Side-chain replacements in a minibinder against a Bacteroidota arsenate reductase

The binder covered a mostly helical patch of arsenate reductase from Bacteroidota, where two adjacent tyrosines, a methionine and several leucines lay among acidic and amide side chains. All structures and binding outcomes here came from computation, and none was measured.

Target sequence: MKKIYYLKSCNTCMRIIKEINPSPDFIIQNLKVEPLTVEQLDALYKFTNSYEALFNKRAKLYKEMGLGNNNLQEQDYKYYLLQHYTYLKRPVIVIDKSVFIGNSKKVVASVIAHIAQLN

Starting binder, 93 residues: RRRRARLARVDARDIPPGASVRIQLIGLIYRFADSPDEERRAEVEAHLAVVAARGGEELRAVAPELIRRARRRLGLSPEFEEEFRRLVERHAR

Computed backbone of the complex, before any changes:
């Protein structure tokens, strides 16, 4: 399975997708229009073995609510990941048995190298 | 219009049973304060009912502090504080 979770309104996401130039068999999901389901989140968890690893601590609401001062457990991260698209790190790119999370240059380079090996 | 235009929602039945009462309540207070209509408020109340069913005693114990904290952080009215307190009392009997 080849899938990208992203926000169309996120310029960084759009730049990364353009740079990756995904093949037509990628399923691309705009999380603002098609929210993350429990099933999709559980599938992502199987790659990371951590909900915190998927969680965007730069989210405005996370900061406004002061959640960083509350010592969140894994089930708390899962709870918030299901509440709003802003809590998931973006983009999240799934290629078969591999997952690539976030927007760092290192992650993007890894995705490109991985795709090149599939061909 | 199609349902895909709706923003992300956690069905109250899919709430992780291991999520802490305190952390869920913080989020529910903020969602209730930010709700634009009665449908959104009803969704928050349905969610609160699940939290209360799972940990009503703890919910009652932590709610006053958390509601006061959210009121201060968001600049909410005393009327909001009383409204949300009544919701907690209704469900956490």
């Amino acid at each position: 399975m080849k899938k990208i979770y992203y926000l169309k309104s996120c310029n960084t996401c759009m730049r990364i997708i353009k740079e990756i130039n995904p093949s037509p068999d990628f399923i691309i999901q705009n999380l603002k229009v098609e929210p993350l389901t429990v099933e999709q989140l559980d599938a992502l968890y199987k790659f990371t073995n951590s909900y915190e690893a998927l969680f965007n601590k730069r989210a405005k609401l996370y900061k406004e609510m002061g959640l960083g001062n509350n010592n969140l457990q894994e089930q708390d991260y899962k709870y918030y990941l299901l509440q709003h698209y802003t809590y998931l790190k973006r983009p999240v790119i799934v290629i078969d048995k591999s997952v690539f999370i976030g927007n760092s240059k290192k992650v993007v380079a890894s995705v490109i190298a991985h795709i090149a090996q599939l061909n | 219009r199609r349902r895909r235009a709706r923003l992300a929602r956690v069905d109250a039945r899919d709430i992780p049973p291991g999520a802490s009462v305190r952390i869920q309540l913080i989020g529910l207070i903020y969602r209730f304060a930010d709700s634009p209509d009665e449908e959104r408020r009803a969704e928050v109340e349905a969610h609160l009912a699940v939290v209360a069913a799972r940990g009503g005693e703890e919910l009652r114990a932590v709610a006053p502090e958390l509601i006061r904290r959210a009121r201060r952080r968001l600049g909410l009215s005393p009327e909001f504080e009383e409204e949300f307190r009544r919701l907690v009392e209704r469900h956490a009997r």

The binder's N-terminal loop ran past target Tyr79 and Gln83, while its first helix lay across target Tyr80 and Met65. Each mutant was compared with the parent sequence, meaning the best design up to that point.

Replacing Ile26 with Tyr likely made the binder far looser than the parent sequence. In helix 1, the isoleucine had rested against target Met65 and Leu67, and the mutant could not be placed reliably. A large ring with a polar tip probably fitted poorly against these greasy side chains.

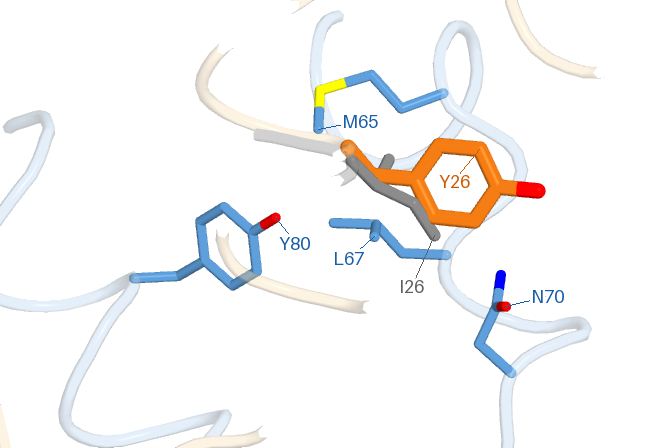
Binder Ile26 to Tyr near target Met65 and Leu67, with the old side chain gray, the new one orange and target residues blue. Here and below, any dashes link polar atoms that lie close in one sampled model; the description keeps to bonds found in a majority of the models.

Relative to the parent sequence, His47 to Trp gave a much poorer predicted binder. The histidine had reached from helix 2 to lie against target Tyr79 and hydrogen-bond with it. No trustworthy complex emerged with tryptophan, whose larger ring perhaps could not reproduce that geometry.

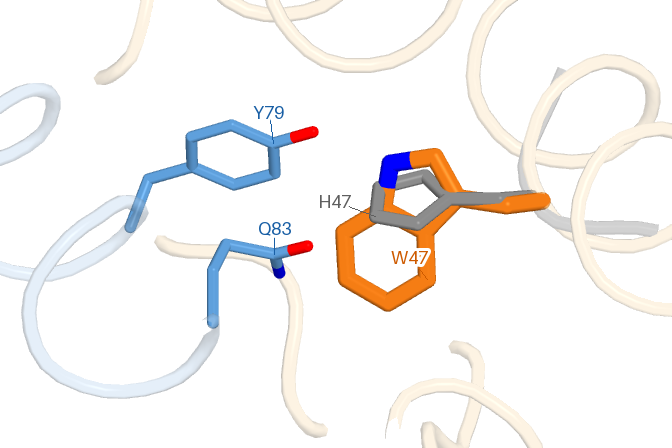
Binder His47 to Trp, laid onto the parent's pose, with target Tyr79 and Gln83.

Ile23 to Lys was predicted to weaken binding severely. This helix 1 isoleucine had nestled among target Asn70, Leu72, Asp76 and Tyr80, with its backbone hydrogen-bonded to Tyr80. The mutant had no convincing binding mode, suggesting that burying a charge cost more than nearby Asp76 could repay.

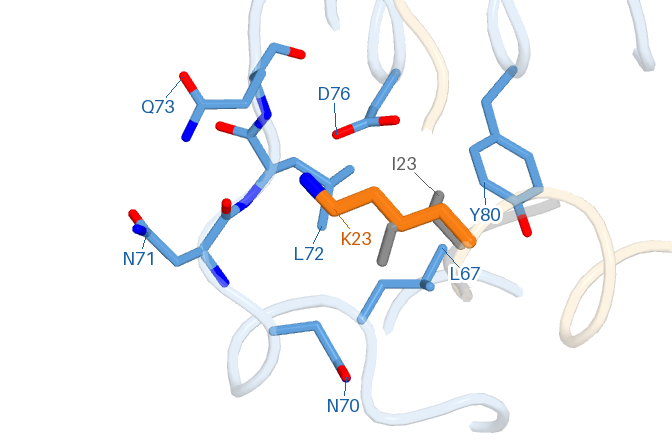
Binder Ile23 to Lys, laid onto the parent's pose, with target Asn70, Leu72, Asp76 and Tyr80.

From what the model said, Tyr30 to Arg likely diminished binding. The helix 1 tyrosine had covered target Glu64 and Met65 and hydrogen-bonded to the Glu64 backbone. Arginine touched target Leu61 and Met65 and formed a salt bridge with Glu64, but the backbone bond vanished, as did one from binder Arg73 to the backbone of target Lys63. The charge pair was apparently inadequate compensation.

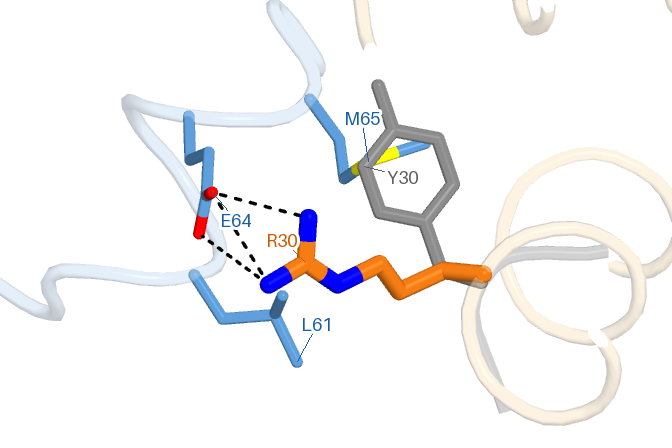
Binder Tyr30 to Arg with target Leu61, Glu64 and Met65.

Ala19 to Val was expected to improve binding, and this mutant became the parent sequence. In the loop before helix 1, alanine had contacted only target Tyr79, whereas valine also reached Gln75. The binder shifted, bringing its Pro16, Ile26 and Arg31 against target Gln75, Leu61 and Gln83, respectively. That extra packing plausibly outweighed the loss of contacts with target Asn70 and a hydrogen bond to Asp76.

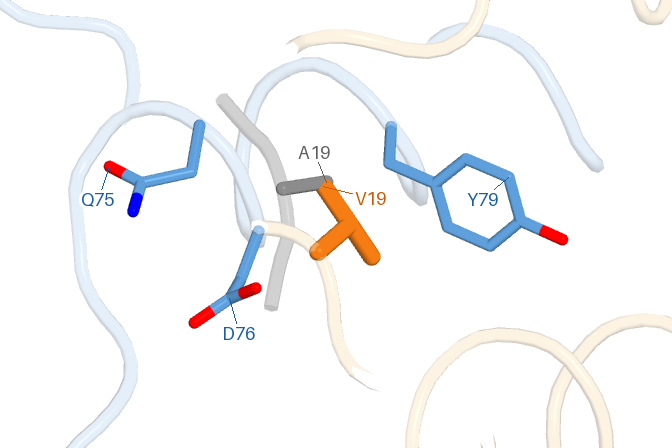
Binder Ala19 to Val with target Gln75, Asp76 and Tyr79.

Arg73 to Asn likely produced a looser binder than the new parent sequence. The helix 3 arginine had by then been leaning on target Met65, and asparagine exchanged this for a hydrogen bond to the target's Glu64 backbone. Arginine's long aliphatic stem may have been more useful as cover for the methionine.

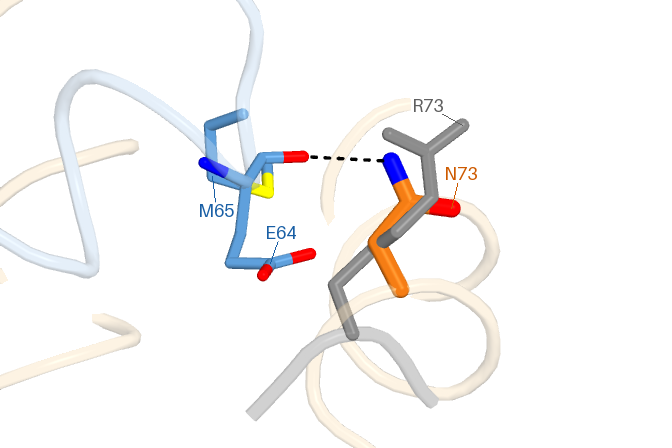
Binder Arg73 to Asn with target Glu64 and Met65.

Compared with the parent sequence, Arg22 to Asn made a poorer binder in the model. The helix 1 arginine had only grazed target Asn70, while asparagine hydrogen-bonded to it. Other contacts appeared too, but binder Ile26 lost target Leu61 and Leu67, and binder Val10 lost target Leu82. Those hydrophobic losses may have decided the result.

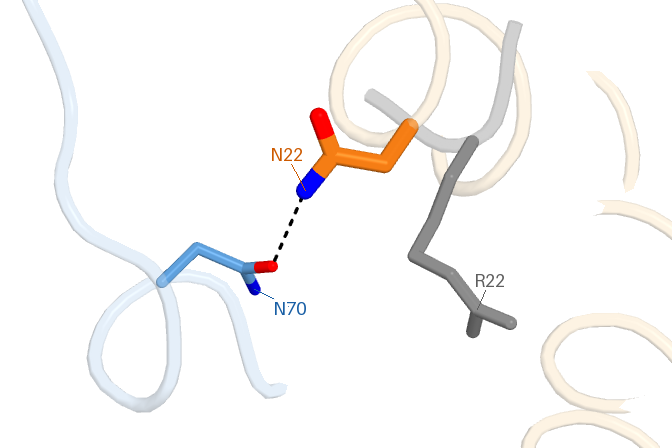
Binder Arg22 to Asn with target Asn70.

Val10 to Lys was predicted to leave binding about unchanged, so valine stayed. Both side chains lay against target Leu82 and Gln83 from the binder's loop. Lysine's methylenes presumably stood in for valine while its charge remained in water.

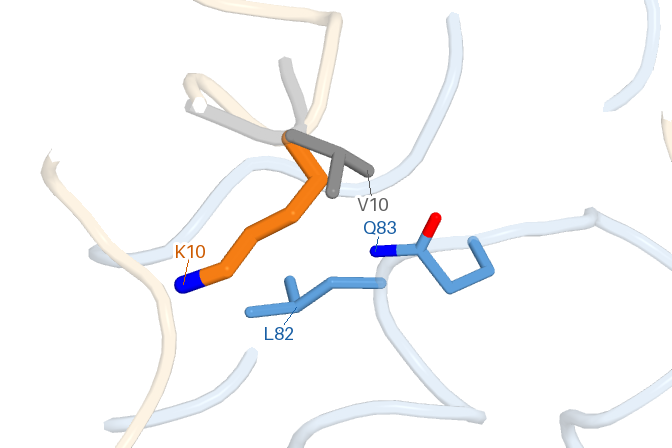
Binder Val10 to Lys with target Leu82 and Gln83.

According to the model, Ile23 to Asp likely diminished binding greatly. Isoleucine had been seated against target Asp76 and Tyr80, and the replacement left no dependable pose. Aspartate removed hydrophobic surface and probably brought a negative charge too close to that of Asp76.

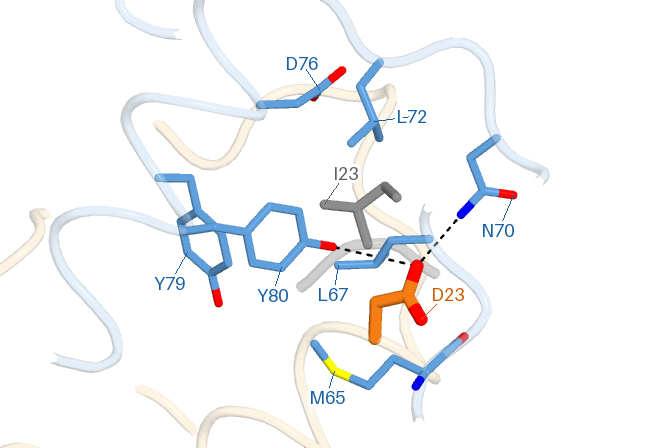
Binder Ile23 to Asp with target Leu72, Asp76 and Tyr80.

Gly18 to Lys was expected to weaken binding sharply. The loop glycine had sat at the fringe of target Gln75 and Asp76. Lysine made fuller contact with Gln75, but binder His47 lost its hydrogen bond to target Tyr79. Glycine allows backbone angles that other residues resist, so the loop may have depended on it for shape.

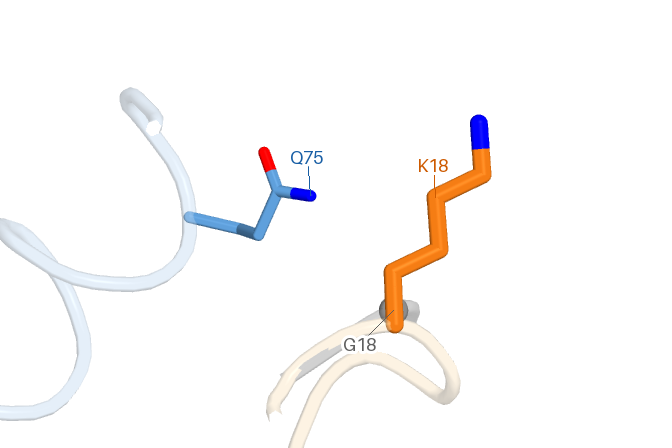
Binder Gly18 to Lys with target Gln75.

Arg31 to Lys likely made a tighter binder than the parent sequence, and it was carried forward with Val19. From helix 1, arginine had both pressed against target Gln83 and hydrogen-bonded to it, whereas lysine scarcely reached it. Binder Val10 also lost target Leu82, so the contacts did not explain the gain.

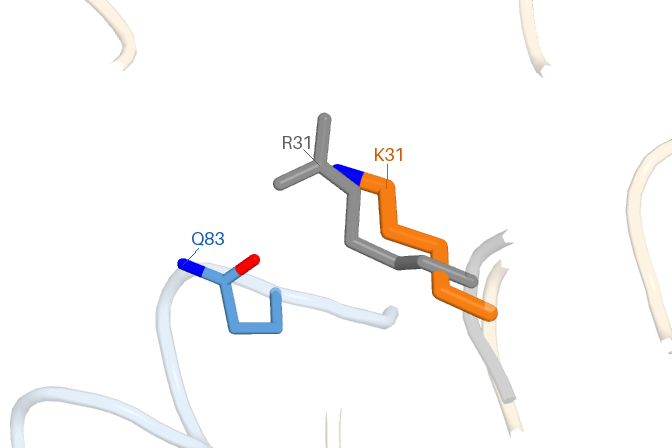
Binder Arg31 to Lys with target Gln83.

Against that parent sequence, Ile23 to Gly yielded a far poorer predicted binder. Isoleucine had filled the space between target Leu72, Asp76 and Tyr80, and without it no credible complex was found. Glycine probably left a hollow there and may also have loosened the helix.

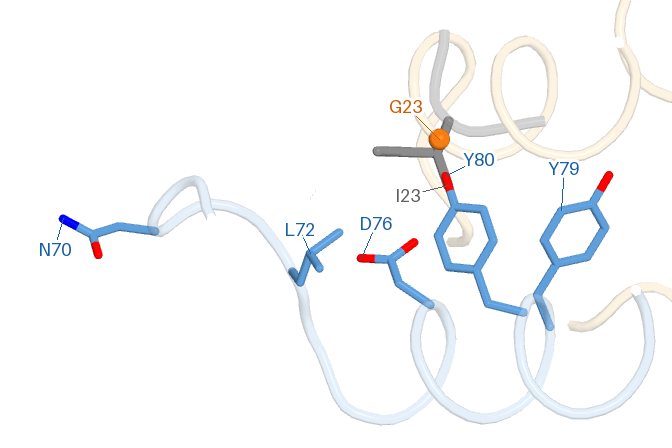
Binder Ile23 to Gly with target Leu72, Asp76 and Tyr80.

Leu28 to Met was predicted to weaken binding. Both residues merely brushed target Tyr79 from helix 1. Binder Lys31 gained contact with target Gln83, but binder Ile23 and Ile26 lost target Leu72 and Leu67, respectively. Leucine may therefore have helped indirectly, by positioning the helix.

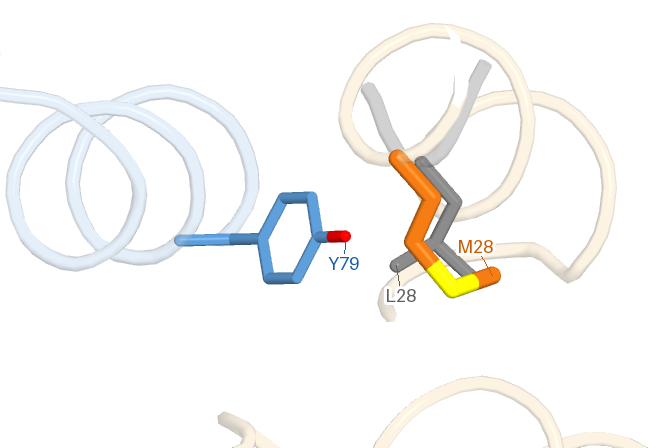
Binder Leu28 to Met with target Tyr79.

Going by the model, Leu28 to Phe likely reduced binding a great deal. The ring made no more of target Tyr79 than leucine had, while binder His47 stopped packing against Tyr79 and binder Arg73 left target Met65. Losses on both of the other helices suggested that the added bulk disturbed the binder's own packing.

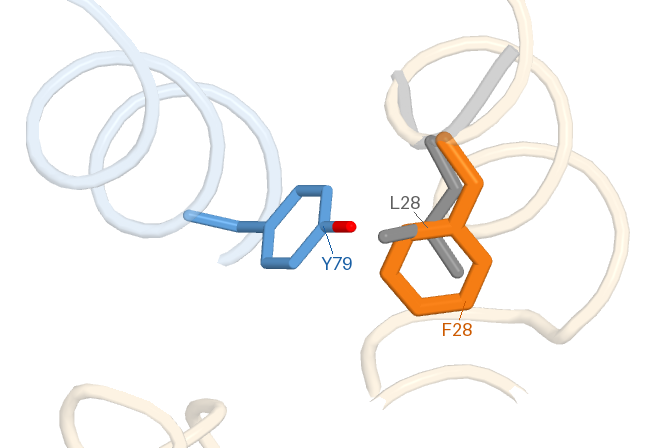
Binder Leu28 to Phe with target Tyr79.

Leu28 to Tyr was expected to weaken binding drastically. Although leucine had hardly met target Tyr79, the mutant could not be positioned with confidence. This fitted the idea that the site had little room for an aromatic ring.

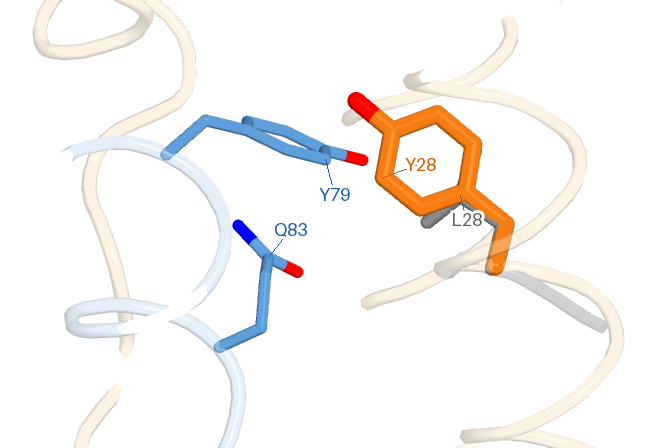
Binder Leu28 to Tyr with target Tyr79 and Gln83.

Gln24 to Val likely tightened binding relative to the parent sequence, and it was kept. Valine preserved this helix 1 position's packing against target Tyr79, though its backbone hydrogen bond to that residue disappeared. The binder moved, setting its Ala5 against target Leu61 and its Leu7 against target Gln83 and His84. Meanwhile binder Ile26 left Leu61, and binder Tyr30 and Asp34 left His84. A compact nonpolar group may have suited the tyrosine ring, although the new loop contacts could also have contributed.

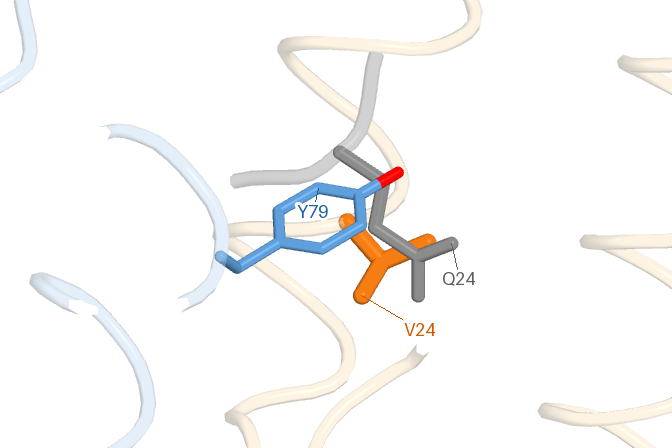
Binder Gln24 to Val with target Tyr79.

Relative to the parent sequence now carrying Val24, Leu28 to Phe again made a much poorer binder in the prediction. Contact with target Tyr79 remained marginal. The backbone of binder Arg6 gained a hydrogen bond to target His84, but binder Ala5 lost target Leu61, and binder His47 lost its hydrogen bond to Tyr79. Phenylalanine had thus disturbed the histidine's contact in both backgrounds.

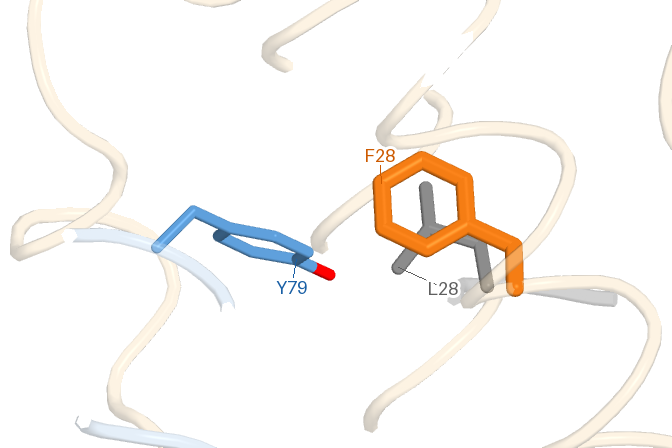
Binder Leu28 to Phe in the Val24 background, with target Tyr79.

Ile23 to Phe was predicted to weaken binding. The ring retained target Asn70, Leu72 and Asp76 and added Leu67 and Asn71, but it no longer packed against Tyr80, although the backbone hydrogen bond survived. Binder Ala5 also lost target Leu61. Staying hydrophobic probably limited the damage, yet fitting against Tyr80 seemed to matter more than reaching further into the target's loop.

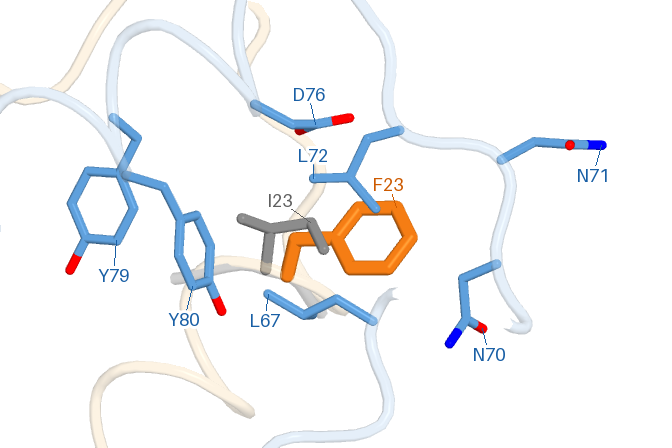
Binder Ile23 to Phe with target Leu67, Asn70, Asn71, Leu72, Asp76 and Tyr80.

From what the model said, Gly27 to Ala likely enhanced binding, and it was retained. Glycine had offered only a backbone hydrogen bond to target Tyr80. Alanine kept that bond and set its methyl group against both Tyr79 and Tyr80, plausibly filling a small gap while steadying helix 1.

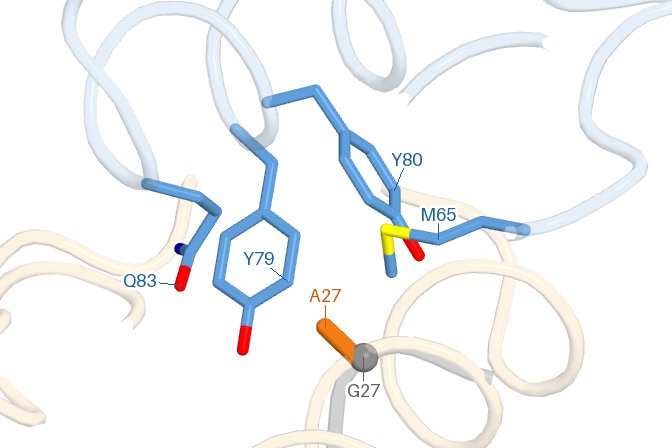
Binder Gly27 to Ala with target Met65, Tyr79, Tyr80 and Gln83.

The best design overall combined Ala19 to Val, Gln24 to Val, Gly27 to Ala and Arg31 to Lys. It had a confidently modelled interface and was predicted to bind far better than the starting binder.

Final sequence: RRRRARLARVDARDIPPGVSVRIVLIALIYKFADSPDEERRAEVEAHLAVVAARGGEELRAVAPELIRRARRRLGLSPEFEEEFRRLVERHAR

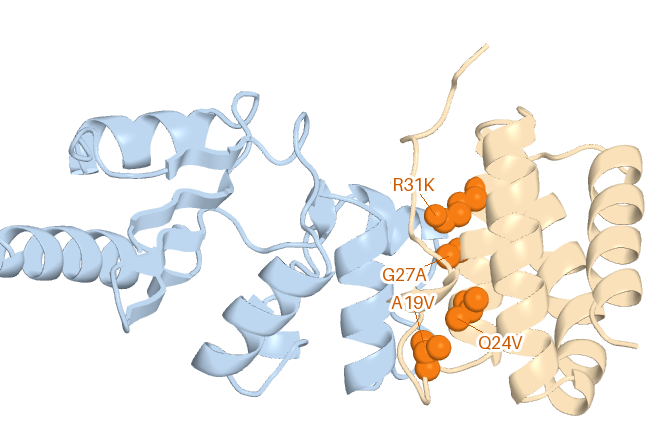
The final complex, with the target pale blue, the binder pale orange and side chains that differ from the start as orange spheres.

The predictions favored compact nonpolar side chains around target Tyr79 and Tyr80: valine at binder positions 19 and 24, alanine at 27, and isoleucine at 23. They also favored His47 as a hydrogen-bonding partner for target Tyr79, and binder Ile26, Tyr30 and Arg73 as cover for target Met65. Binder Gly18 and Leu28 were preferred despite minimal contact, perhaps for structural reasons. Lysine was favored over arginine at 31, where it hydrogen-bonded to target Gln83 in the final model, while position 10 accepted either valine or lysine.

The replacements to avoid, by these predictions, were a charge or glycine at 23, larger rings at 23, 26, 28 or 47, methionine at 28 and lysine at 18. New polar contacts from positions 22, 30 and 73 were also disfavored when they came at the expense of existing packing or hydrogen bonds to the target's backbone.